# Designing a minibinder for a hemerythrin-like protein

The starting design is a 63-residue minibinder that lays helices 3 and 4, along with an N-terminal loop, against a helical face of its target, a hemerythrin-like domain-containing protein from Candidatus Pacearchaeota.

Target sequence: MITSVEIIKKEHIQIERELVEIEIIIDENEVNYPNLIHVFKNLFNYWDSHEEKEELLLKSLGREGAVIEKMILQHKELRGRKKVIQDAINSGNELELKITLDTDARFFIDKVRKHIAQEEELFKSLW

Starting binder: MKYRDDFTPEEARRIRELFERGSIEEVMREMGISAESLYFFLRFNGIKISEEDLEVFYRLIKQ

The predicted pose of the binder on its target:
């Protein structure tokens, strides 16, 4: 339990670093799309492992609180948003990729940060 | 126009019908939603977007 929370909190720090890197790339005057795609792929691989650990932890708490249900629903939303970005990366259509990265990537970053902040607040209430 | 990502089944059906028959701008006006919202809706629901419509989305979003 305690070790799982510590691991997840460390993963939140790493995820935040990757989100900052993505924002820096997106905010450049000329976006380096190969680099952006690389960082997104790394983030998504990391996120898949992170999400699995989080859901196992949340289920192990043994409570049916509205907050825990909210966290699980946010994971579902984030999975859908991730898929939209992944599909654009894999489409081979440059215009589709540009539009998706200019819009859905920014919304994804915002949603991930809000999710992490709410989850960190939940962890504080446990201790 | 505002960003939305939380449509009821009836609103989703309406968006599909409007998009099938009208322009992107018409859907945005009729539903009161931003171009970004419509783009996400189409992508999330696996609705194919023509190259012509991608150009329209690009112009509207890059404004």
């Amino acid at each position: 339990m305690i070790t799982s929370v510590e691991i997840i909190k460390k993963e939140h720090i790493q995820i935040e670093r990757e989100l900052v890197e993505i924002e820096i790339i997106i905010d450049e005057n000329e976006v380096n799309y190969p680099n952006l795609i690389h960082v997104f792929k790394n983030l998504f691989n990391y996120w898949d492992s992170h999400e699995e650990k989080e859901e196992l932890l949340l289920k192990s708490l043994g409570r049916e609180g509205a907050v825990i249900e909210k966290m699980i629903l946010q994971h579902k939303e984030l999975r859908g948003r991730k898929k939209v970005i992944q599909d654009a990366i894999n489409s081979g259509n440059e215009l589709e990729l540009k539009i998706t990265l200019d819009t859905d990537a920014r919304f994804f970053i915002d949603k991930v940060r809000k999710h992490i902040a709410q989850e960190e607040e939940l962890f504080k209430s446990l201790w | 126009m505002k960003y939305r990502d939380d449509f009821t089944p009836e609103e989703a059906r309406r968006i599909r019908e409007l998009f099938e028959r009208g322009s992107i701008e018409e859907v945005m006006r009729e539903m009161g939603i931003s171009a970004e919202s419509l783009y996400f809706f189409l992508r999330f629901n696996g609705i194919k977007i023509s190259e012509e419509d991608l150009e329209v989305f690009y112009r509207l979003i890059k404004q």

Helix 3 spans the target from G80 and V84 across to E96, I99 and F107. Helix 4 covers target L95, I99 and T103, while the loop reaches target R81 and F107. All structures and effects on binding here are computed, not measured. Each trial makes replacements in the binder, starting from the running best.

## Helices 3 and 4

Trial 1 is E36G+F44E. E36 lies against target T103 and F107, and F44 against target G80 and V84. The pair is predicted to impair binding severely, and no reliable bound arrangement emerges. Glycine may loosen the helix, and glutamate puts a charge on a nonpolar patch, but their effects cannot be separated.

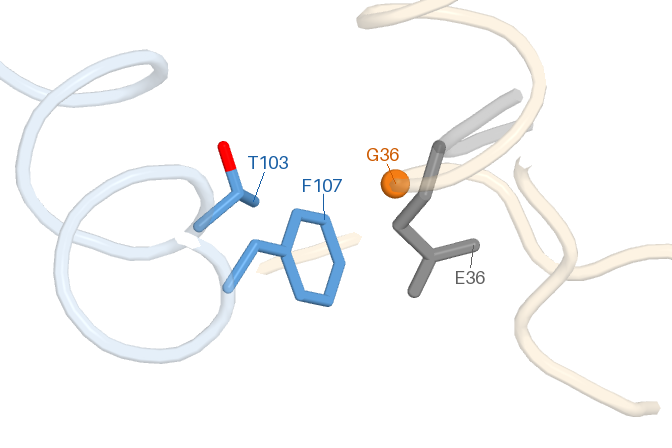
E36G beside target T103 and F107, with the old side chain gray, the new one orange and target residues blue. The close-ups each come from a single predicted structure, whose polar contacts are dashed; the description keeps to bonds found in a majority of the models.

Trial 2 is R43T+L54V+E55Q+Y58H. R43 touches target V84 and forms a salt bridge with E96, while the other three surround target L95. Predicted affinity is far lower, with no dependable placement. Losing the salt bridge and shrinking the nonpolar cover could both contribute.

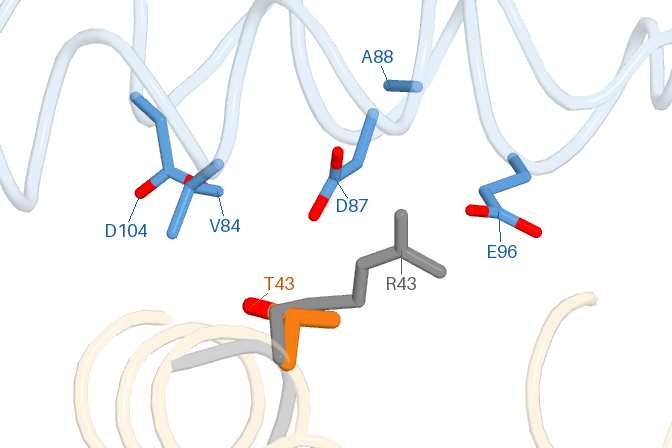
R43T, overlaid on the earlier pose, near target V84, E96 and D104.

Trial 3 is Y39A+F40Y. Y39 touches target I99 and hydrogen-bonds to T100 and the E96 backbone, and F40 rests on target R81. The modelled interface deteriorates sharply, leaving the pose uncertain. Removing the central ring is a plausible cause, though the added hydroxyl at 40 may matter too.

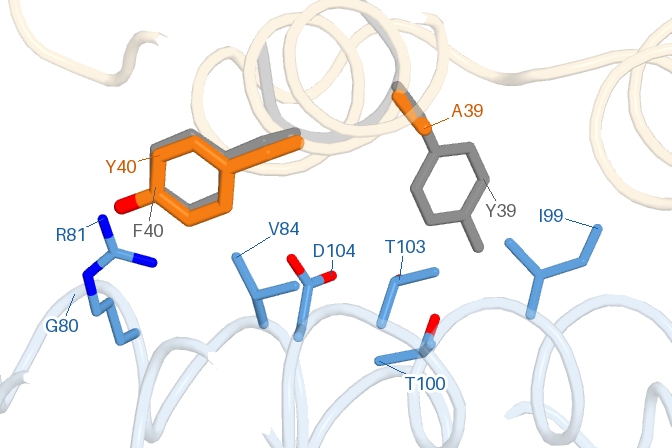
Y39A+F40Y near target R81, V84, I99 and T100.

Trial 4, F44I+E55Y, changes the residues over target G80 and V84 and beside target L95, respectively. Predicted affinity is about the same, so the starting design remains the running best. Both new side chains keep the old partners, suggesting some tolerance at these sites.

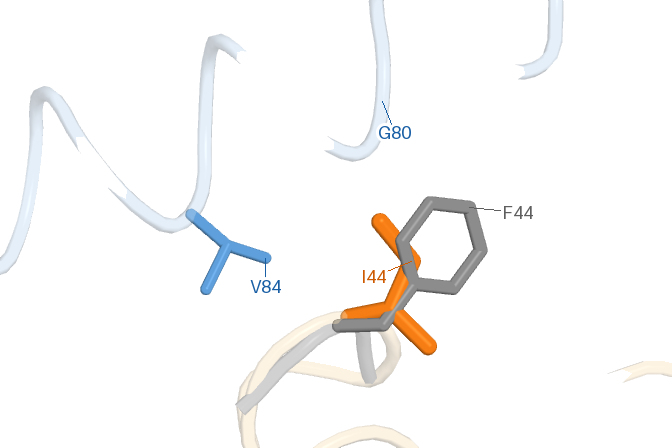
F44I beside target G80 and V84.

## Helix 3 and its surroundings

Trial 5 is A12G+Y39W. A12, in helix 1, has no steady target contact, while Y39 bonds to target E96 and T100. This is predicted to boost binding, and both replacements are carried forward. W39 stays on target I99 but now hydrogen-bonds to T103 and D104, and binder F40 gains target T103 and F107. Since G12 remains off the interface, tryptophan is the likelier contributor, although it is not tested alone.

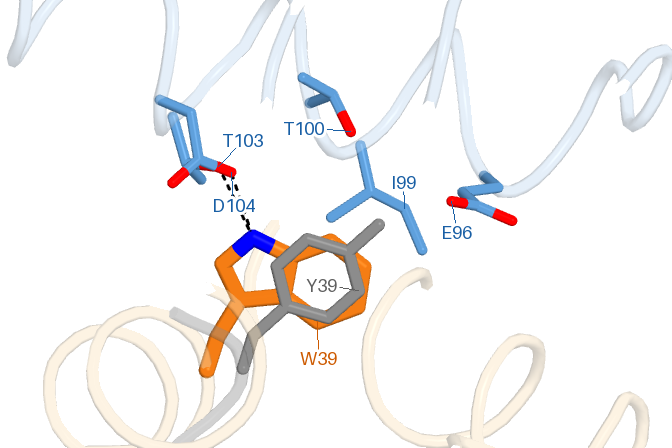
Y39W among target E96, I99, T100, T103 and D104.

Trial 6 is Y3M+W39F. Y3 leans on target F107, and W39 has the contacts just described. Predicted affinity is much lower, and the binder finds no convincing pose. Phenylalanine cannot donate a side-chain hydrogen bond as tyrosine and tryptophan do, which may matter, but position 3 also loses its ring.

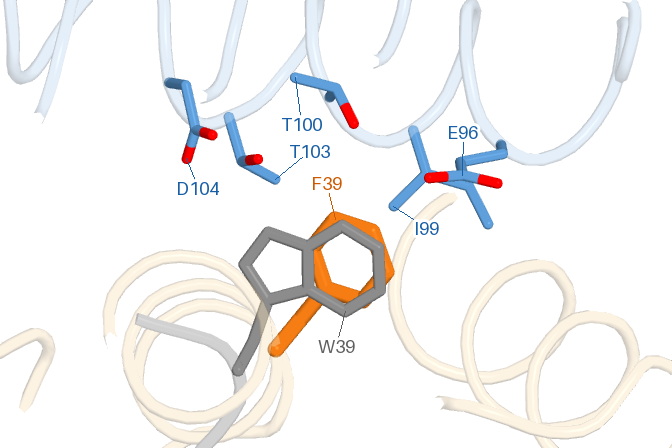
W39F near target I99, T103 and D104.

Trial 7 is F44L alone, at a residue now touching target G80 and R81. The modelled interface improves, giving a new running best. L44 sits on target G80, binder F40 reaches G80 too, and binder Y3 gains a hydrogen bond to target R81. A compact nonpolar side chain may let the helix settle closer over the glycine.

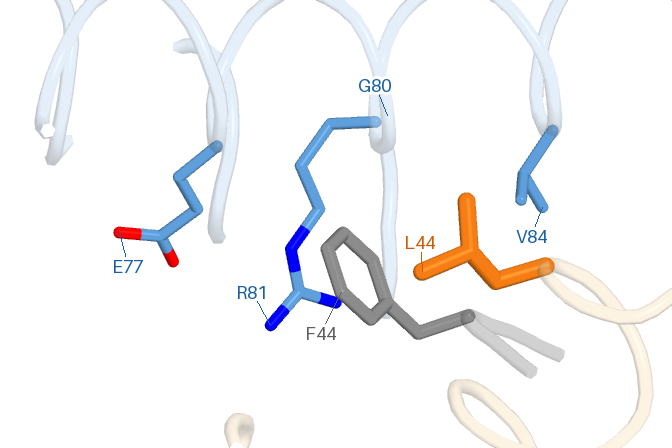
F44L near target E77, G80, R81 and V84.

## The hydrophobic patches and nearby charges

Trial 8 is Y3Q+L54F+Y58F+K62E. Y3 contacts target R81 and F107, L54 and Y58 cover target L95 and I99, and K62 forms a salt bridge with target D102. The set is predicted to diminish binding greatly. Both phenylalanines retain target L95, but Q3 has no steady contact and E62 puts a like charge beside target D102. The lost loop contact and the repulsion are both reasonable suspects.

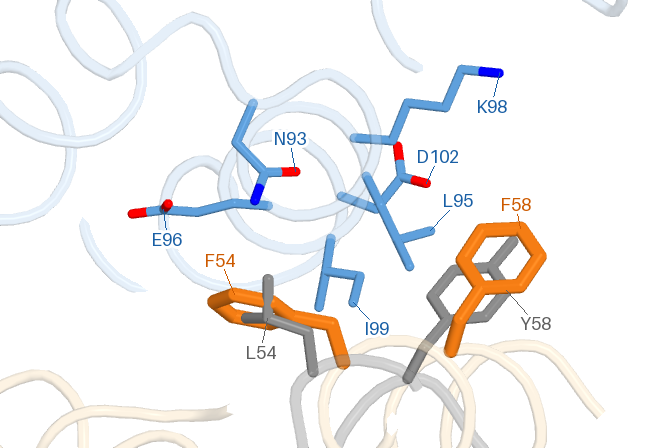
L54F+Y58F near target L95, E96, K98 and I99.

Trial 9, R43H+L44G, replaces the salt-bridge partner of target E96 and the leucine on target G80. Predicted affinity is far lower. H43 hydrogen-bonds to target E96 and D104 without forming a salt bridge, and G44 only grazes target R81 and V84. The new bonds apparently cannot make up for the lost charge pairing and nonpolar bulk.

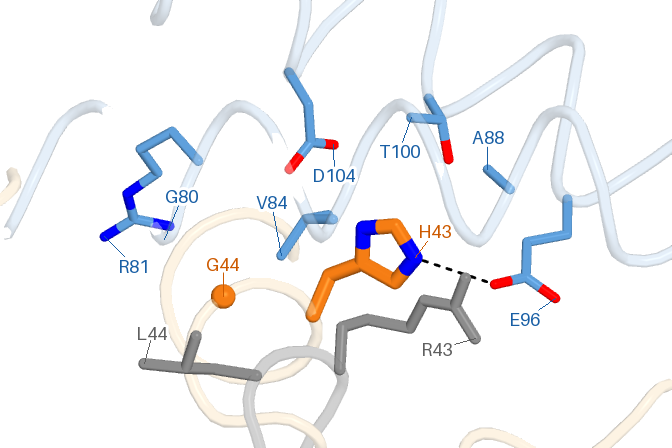
R43H+L44G near target G80, V84, E96 and D104.

Trial 10 is D5K, where the aspartate sits near the like-charged target E77. It is predicted to impair binding. K5 lies near target K111, and binder F40 loses target G80 and V84. Reversing the charge seems to exchange one repulsion for another.

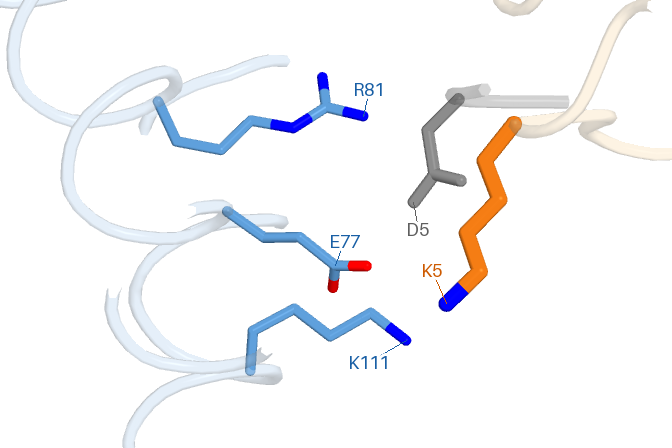
D5K near target E77, R81 and K111.

Trial 11 is L44Y+L54Y, at the leucines on target G80 and on target L95 and I99. The modelled interface deteriorates badly. Both tyrosines keep those partners, and Y54 adds a hydrogen bond to target E96, but binder F40 shifts from target G80 and R81 to T103 and D104. The larger rings may displace helix 3.

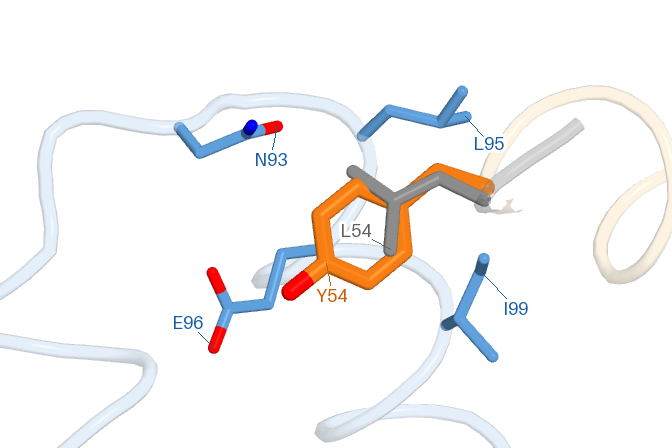
L54Y near target N93, L95, E96 and I99.

Trial 12 is Y3W+D5E+L44I+L54R. The old residues lie by target R81 and F107, E77, G80, and L95 and I99, respectively. Predicted affinity is much lower, with no trustworthy pose. Arginine seems ill suited to the nonpolar patch at 54, though any of the four could contribute.

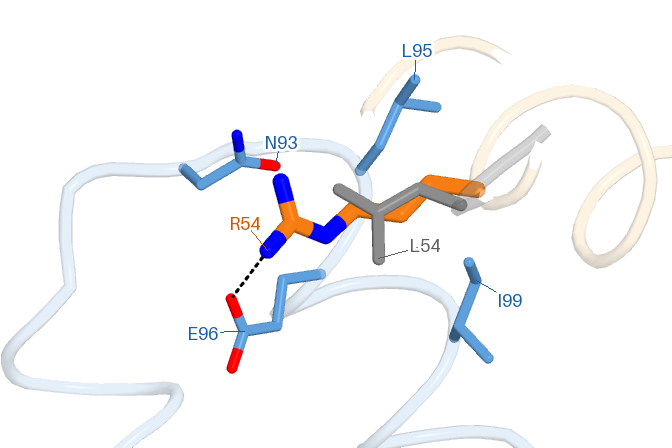
L54R near target L95, E96 and I99.

## The N-terminal loop and the helical contacts

Trial 13 is D5S+I61T. D5 is near target E77, and I61 touches target T103. The pair is predicted to improve binding and joins the running best. S5 rests against target E77, while T61 keeps T103. A small neutral residue plausibly relieves repulsion at 5, but threonine may share the credit.

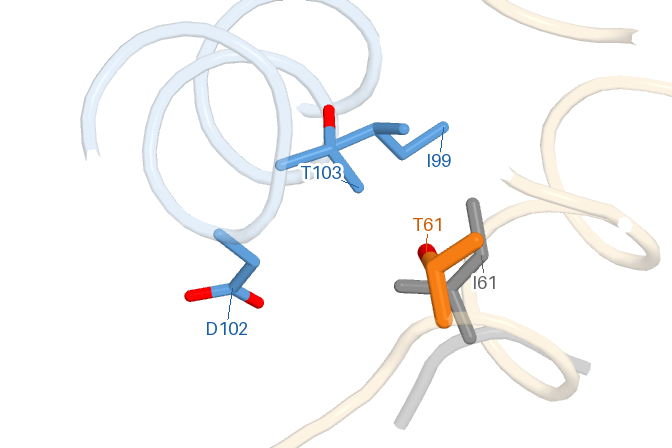
I61T near target I99, D102 and T103.

Trial 14 is D6F+T61V. D6 has no steady contact, and T61 meets target T103. Predicted affinity is essentially unchanged, so neither is kept. F6 reaches target L73, K76 and E77, and V61 retains T103, while binder E36 loses target F107. The contacts do not settle why the added surface brings no net gain.

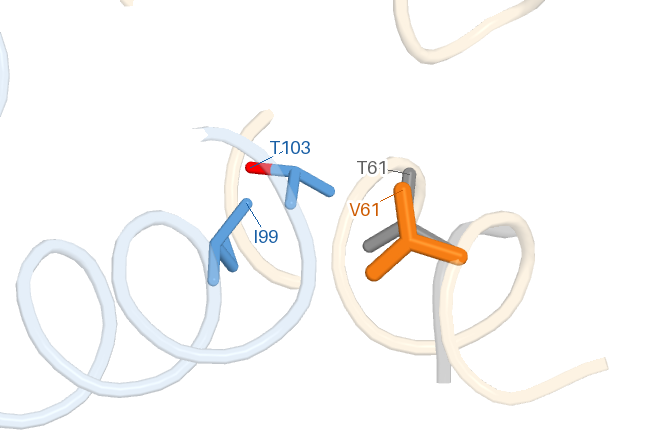
T61V beside target I99 and T103.

Trial 15 is M1L+Y3F+D6F+E36P. M1 and D6 lack steady contacts, Y3 meets target R81 and F107, and E36 touches target T103 and F107. Predicted affinity is higher, and all four are carried forward. L1 stays clear of the target, F6 covers L73, K76 and E77, and P36 keeps the partners of E36. F3 holds target F107, while binder S5 takes over hydrogen bonding to target R81. More nonpolar contact probably helps, but F6 gave no gain in trial 14, and no replacement is isolated.

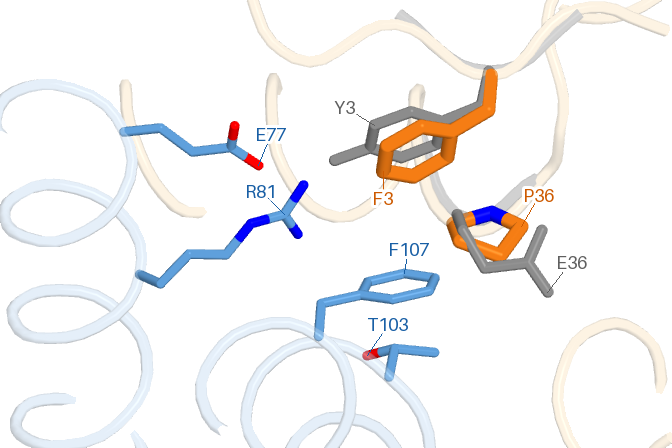
Y3F+E36P near target E77, R81, T103 and F107.

Trial 16 is S5K+F57M. S5 hydrogen-bonds to target E77 and R81, and F57 lies on target I99. This is predicted to diminish binding. M57 keeps its partner and K5 forms a salt bridge with target E77, but the lysine again approaches target K111, and binder F6 loses target L73. As in trial 10, positive charge seems a poor fit, although M57 may also contribute.

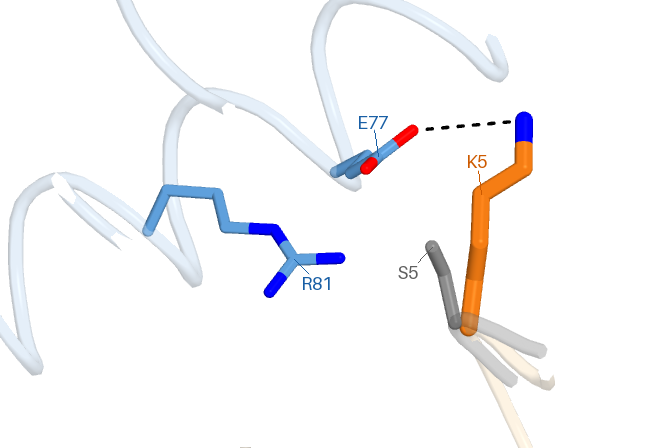
S5K beside target E77 and R81.

Trial 17 is R43D, at the arginine that touches target V84 and pairs with E96. The modelled interface deteriorates drastically, and no credible pose remains. Aspartate would trade the salt bridge for a like charge near target E96, and this single replacement supports R43 as an anchor.

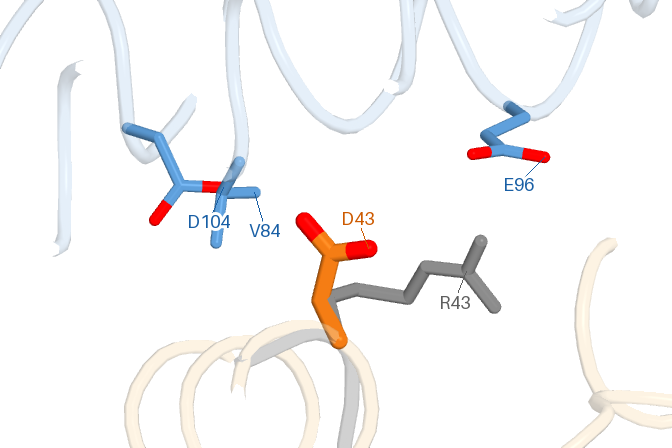
R43D, overlaid on the earlier pose, near target V84, E96 and D104.

## The whole interface

The overall best design comes from trial 15 and carries M1L+Y3F+D5S+D6F+A12G+E36P+Y39W+F44L+I61T. Its interface is modelled with confidence, and its predicted affinity is far higher than that of the starting design.

Final binder: LKFRSFFTPEEGRRIRELFERGSIEEVMREMGISAPSLWFFLRLNGIKISEEDLEVFYRLTKQ

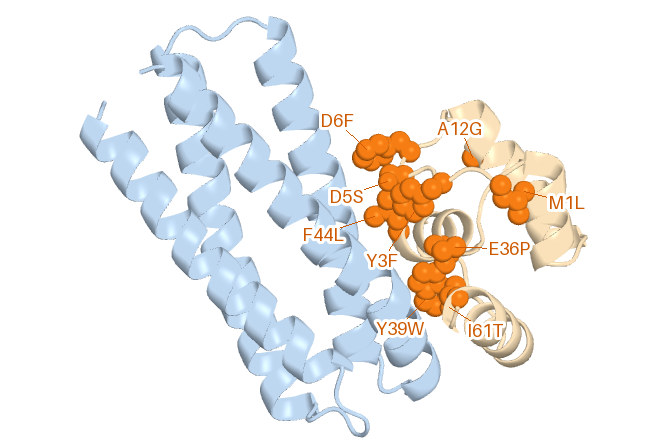
The final complex, with the target pale blue, the binder pale orange and side chains that differ from the start as orange spheres.

On helix 3, the predictions favor arginine at 43 to pair with target E96, and a large hydrogen-bonding ring at 39, with tryptophan reaching target I99 and D104. Binder F40 and a compact leucine at 44 cover target G80 and V84. On helix 4, the favored design keeps L54, F57 and Y58 over target L95 and I99, with T61 on target T103. In the loop, it has a ring at 3 that joins binder P36 against target F107, a neutral serine at 5 between target E77 and R81, and F6 against target L73 and K76.

The clearest things to avoid, according to the predictions, are aspartate at 43 and lysine at 5. Stripping the ring or hydrogen-bond donor from 39, placing glycine, glutamate or tyrosine at 44, and replacing L54 also look unfavorable, though that evidence comes only from combined replacements.